# Shaping a nanobody against GldH

The target is the gliding motility-associated lipoprotein GldH from Odoribacter.

Target sequence: MKRMLNLLGILAGLVLGTGCDHTTVGYLDVRNAGYRPDTVYFKAVLNPEDPEEARRIQFEIPWQTTPIEGVQGTLPISYQIRSIVCKQGQEEAIRQFRMIRKGVIELPWDHTVPRGDYIFNLQISNEGRSLAKDSLITIIIN

Starting nanobody, numbered sequentially along the chain: QVQLVETGGGLVQPGGSLRLSCTASGFISSAKYATWYRQAPGKQRELVAVINRGGRGTNYTDSVRGRFTISRDNTKNMVYLQMNSLKPEDTAVYYCNVESSSSWGQGTQVTVSS

Every structure and binding outcome here comes from computation rather than measurement.

## The CDR2 and CDR3 loops

Q: Which way does G54S/S100N shift affinity for the target?

A: Upward, the prediction says, and this variant becomes the current lead. In CDR3, Ser100 hydrogen-bonds to the backbone of the target's Pro48, whereas Asn100 rests against neighbouring Glu49. CDR2 position 54 makes no lasting contact either way, but neither replacement can be credited alone.

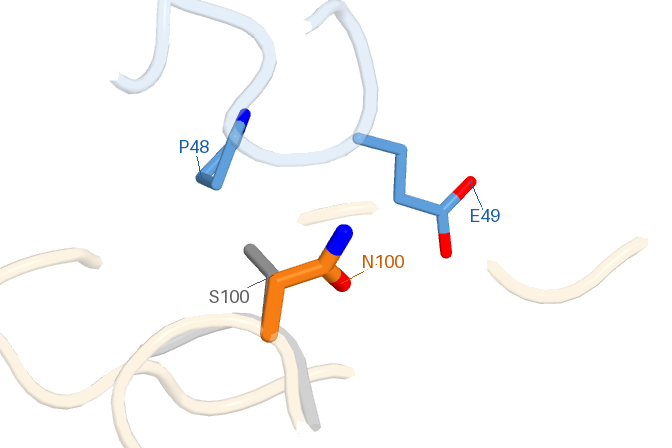
S100N beside Pro48 and Glu49, with the old side chain gray, the new one orange and target residues blue. These views use one predicted model apiece and draw its polar contacts as dashes; the text goes by what most predictions agree on, which may be fewer bonds.

Q: If the binder carried G55D/G57S, would it bind more strongly?

A: No, predicted binding weakens sharply, with no reliable placement on the target. In the current lead's CDR2, Gly55 has no stable contact and Gly57 grazes the target's Trp109 and Asp110. Either replacement might disturb this glycine-rich loop.

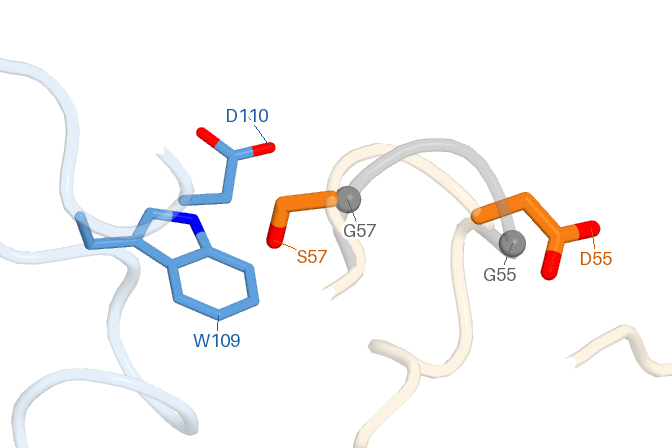
G55D/G57S laid onto the current lead's pose, near target Trp109 and Asp110.

Q: Should I prioritize N100D/S101D when choosing binders to make?

A: No, expected binding falls steeply, and no convincing complex emerges. Binder Asn100 lies against the target's Glu49, while Ser101 has no regular partner. Two new carboxylates near that glutamate may be repelled.

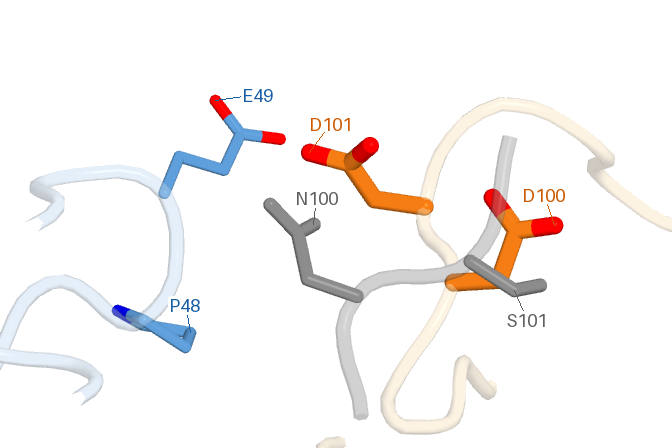
N100D/S101D with target Pro48 and Glu49.

Q: Does G57S/N100T outperform the current lead?

A: No, it is predicted to do far worse, and its position becomes uncertain. It alters two sites at once, one by the target's Trp109 and Asp110 and one by Glu49, so this variant cannot apportion the blame.

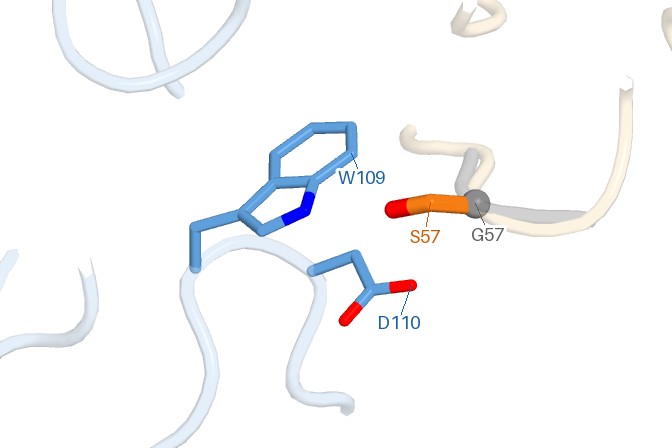
G57S overlaid on the current lead's pose, beside target Trp109 and Asp110.

Q: Does S101N strengthen binding?

A: No, modelled binding gets weaker. Neither serine nor asparagine holds a target contact at this CDR3 position, suggesting an indirect effect. Binder Asn100 loses the target's Glu49, although binder Tyr33 gains contact with Pro48.

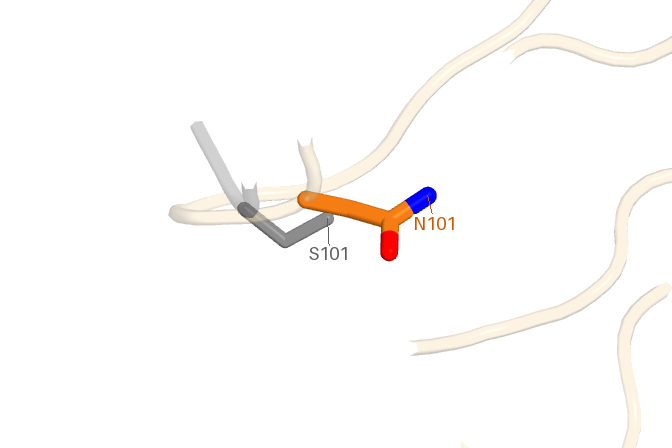
S101N, with no target residue close enough to draw.

Q: In which direction does N52I/T58S move affinity?

A: Far downward in the prediction, leaving no dependable pose. In CDR2, Asn52 hydrogen-bonds to the target's Glu60 and leans on Trp109, while Thr58 skims Trp109 and Asp110. A branched, oily isoleucine may fit poorly beside Glu60, though T58S could contribute.

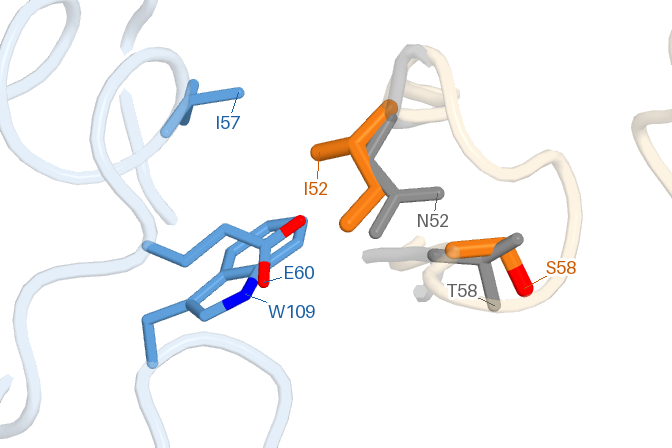
N52I/T58S laid onto the current lead's pose, with target Ile57, Glu60 and Trp109.

Q: Would a binder carrying R56H/G57R hold on more tightly?

A: No, computed binding stays about the same, so the current lead stands. Where Gly57 only brushes the target, Arg57 forms salt bridges with Glu60 and Asp110 and presses against Trp109 and Asp110. His56 gives up Arg56's faint touch on Asp110.

Elsewhere, binder Asn59 loses its hydrogen bond to target Leu46, and binder Asn100 trades Glu49 for a bond to Pro48's backbone. Binder Tyr33 and Leu47 pick up target Pro48 and Asn47, respectively. The gains and losses may cancel.

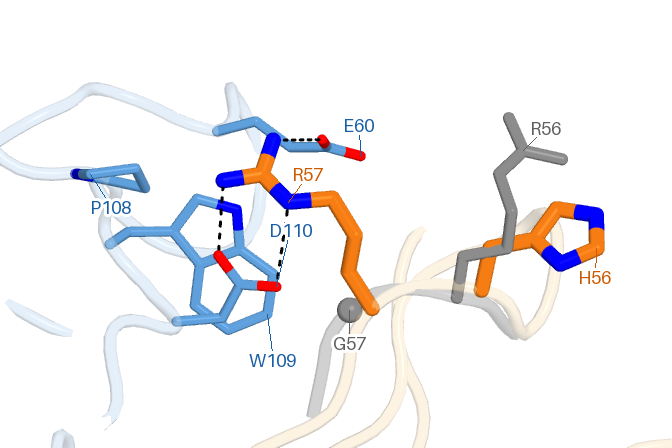
R56H/G57R with target Glu60, Pro108, Trp109 and Asp110.

Q: Does N100I deserve priority?

A: No, predicted binding drops heavily, with no settled pose. Isoleucine replaces the polar asparagine that meets the target's Glu49, and a branched hydrocarbon is plausibly a poor neighbour for that charge.

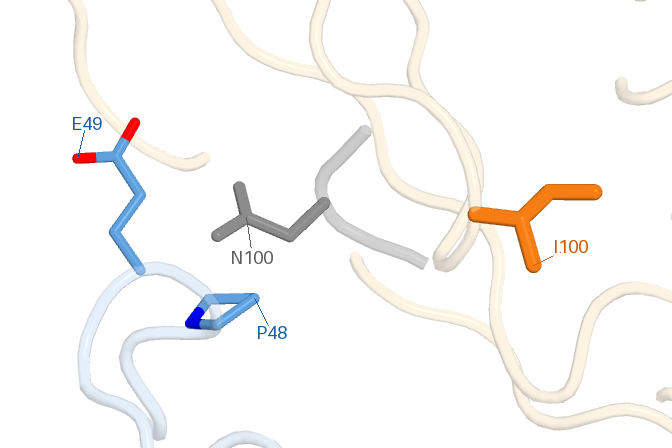
N100I overlaid on the current lead's pose, near target Pro48 and Glu49.

## CDR2 and the surface around the target's Trp109

Q: Does G57S alone bind better than the current lead?

A: No, it badly underperforms in the model and cannot be placed reliably. This replacement could thus account for both earlier setbacks that include it. Gly57's light contact with the target's Trp109 and Asp110 does not explain why, and simple crowding is unlikely because arginine is tolerated alongside R56H.

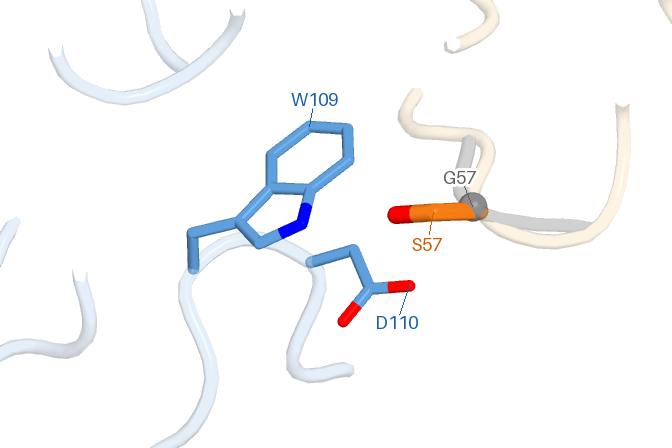
G57S laid onto the current lead's pose, with target Trp109 and Asp110.

Q: Does N59Y strengthen the interaction?

A: No, predicted binding is much weaker, and no clear pose remains. Binder Asn59 hydrogen-bonds to the backbone of the target's Ala44 and Leu46. A bulky tyrosine probably cannot reproduce the compact amide's fit against that loop.

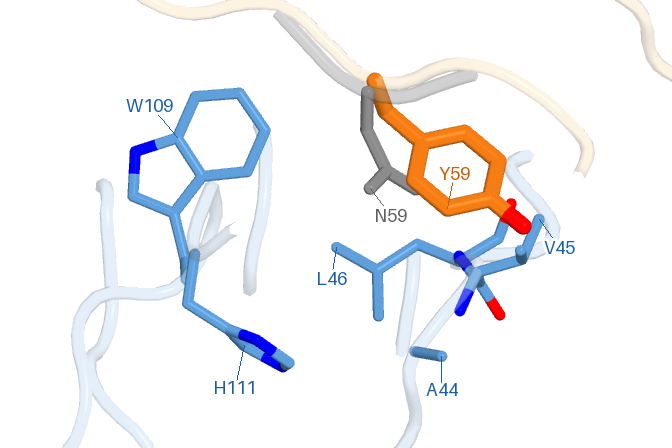
N59Y overlaid on the current lead's pose, among target Ala44, Val45, Leu46, Trp109 and His111.

Q: Which way does N52S shift affinity?

A: Strongly upward by prediction, making this variant the current lead. Ser52 keeps Asn52's contact with the target's Trp109 but drops the hydrogen bond to Glu60, and binder Lys32 leaves target Gln58. Lost contacts do not explain the gain, though a smaller side chain may let CDR2 settle more comfortably.

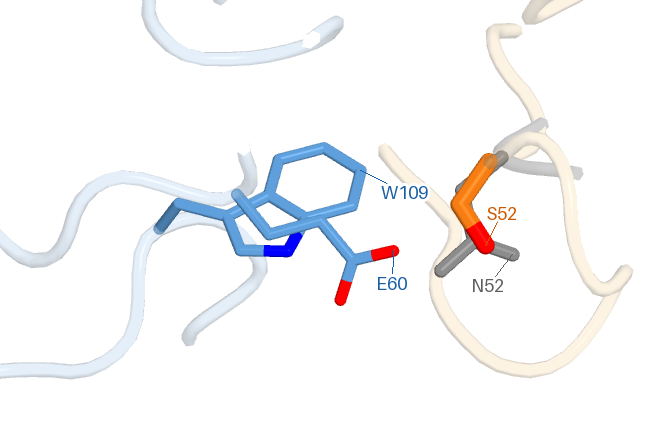
N52S beside target Glu60 and Trp109.

Q: If the binder also carried V50I, would binding get stronger?

A: Yes, it is expected to, and V50I joins the current lead. Binder Val50 reaches only Ile57 on a target helix, whereas Ile50 also meets the target's Leu46, Pro48 and Trp109. One extra carbon seems to fill this hydrophobic patch better, even as binder Thr35 loses Pro48.

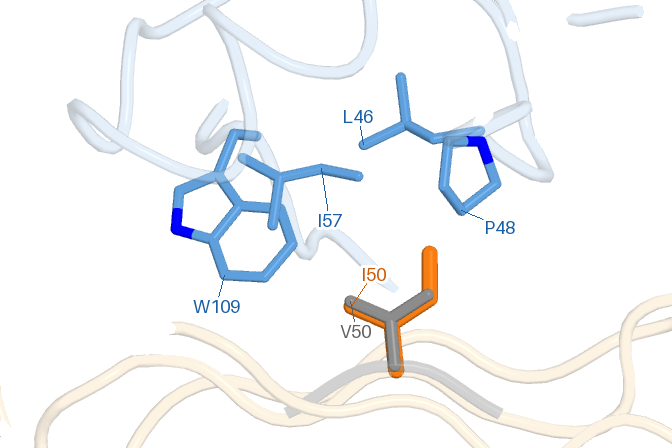
V50I among target Leu46, Pro48, Ile57 and Trp109.

Q: Should I put S52D high on the list?

A: No, computed binding falls a long way, without a trustworthy pose. Binder Ser52 sits against the target's Trp109, and aspartate would bring a negative charge near Glu60, where repulsion is plausible.

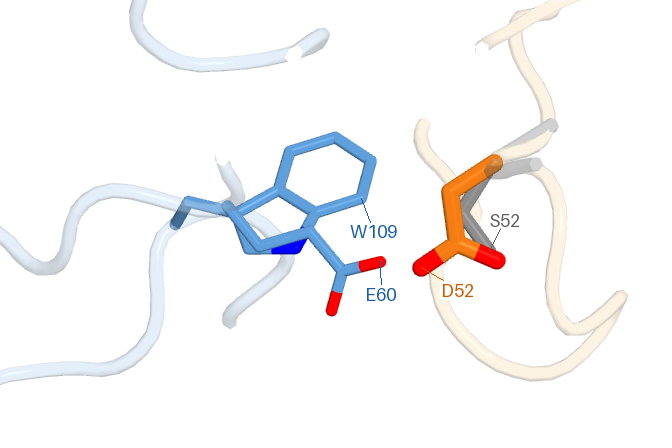
S52D laid onto the current lead's pose, beside target Glu60 and Trp109.

Q: Does G57D/N59G outperform the current lead?

A: No, its predicted binding is far poorer and its placement unclear. Glycine removes the binder amide that bonds to the target's Ala44 and Leu46, while Asp57 puts an acid where Gly57 grazes target Trp109 and Asp110. Either could be costly.

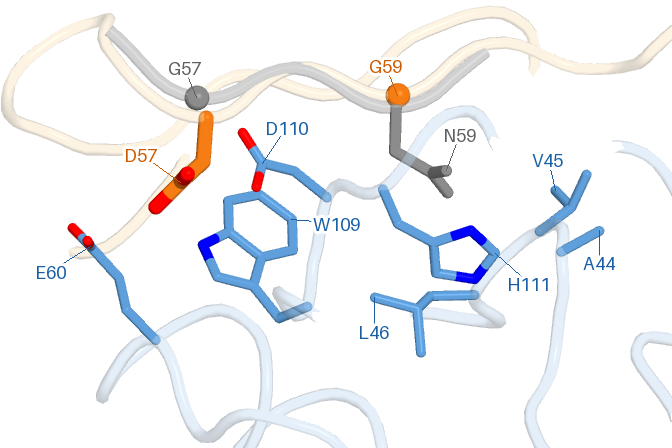
G57D/N59G overlaid on the current lead's pose, with target residues including Ala44, Leu46, Glu60, Trp109 and Asp110.

Q: Does G57A/T58V strengthen binding?

A: No, modelled binding weakens greatly, and no credible complex forms. In the current lead, Gly57 brushes the target's Trp109 and Asp110, and Thr58 now hydrogen-bonds through its backbone to Asp110. Valine retains those backbone atoms, so a change in loop shape from either replacement is one possibility.

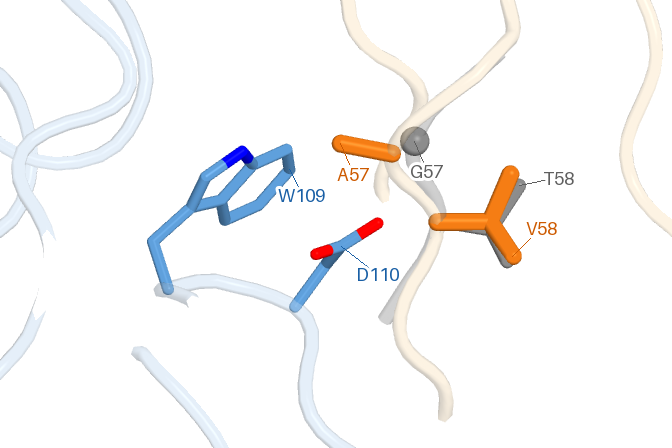
G57A/T58V laid onto the current lead's pose, near target Trp109 and Asp110.

## The whole interface

The best design carries V50I/N52S/G54S/S100N. It has a confidently modelled interface and is predicted to bind far better than the starting nanobody.

Final sequence: QVQLVETGGGLVQPGGSLRLSCTASGFISSAKYATWYRQAPGKQRELVAIISRSGRGTNYTDSVRGRFTISRDNTKNMVYLQMNSLKPEDTAVYYCNVENSSSWGQGTQVTVSS

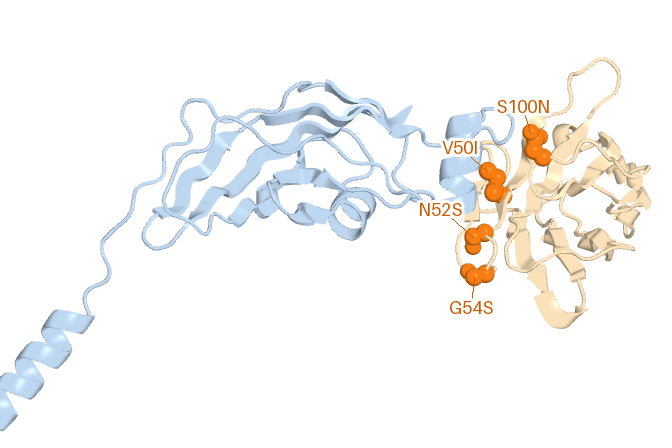
The final complex, with the target pale blue, the binder pale orange and side chains that differ from the start as orange spheres.

The predictions favor an interface built around CDR2. They prefer isoleucine at binder position 50 for the target's Leu46, Pro48, Ile57 and Trp109, a small, neutral serine at 52 against Trp109, and asparagine at 59 for the backbone of Ala44 and Leu46.

Around that core, binder Arg53 bonds to the backbone of target Gln58, and the backbone of binder Thr58 bonds to Asp110. The binder's aromatic Tyr33 covers target Ile57 and Gln58, its Leu47 meets Pro48, and its Asp62 forms a salt bridge with Arg115.

The predictions disfavor aspartate at binder position 52, tyrosine at 59 and serine at 57, where glycine is the safe choice and arginine, tried only with R56H, brings no net gain. In CDR3, they favor keeping Asn100 over isoleucine and Ser101 over asparagine, although neither residue is among the final design's main contacts.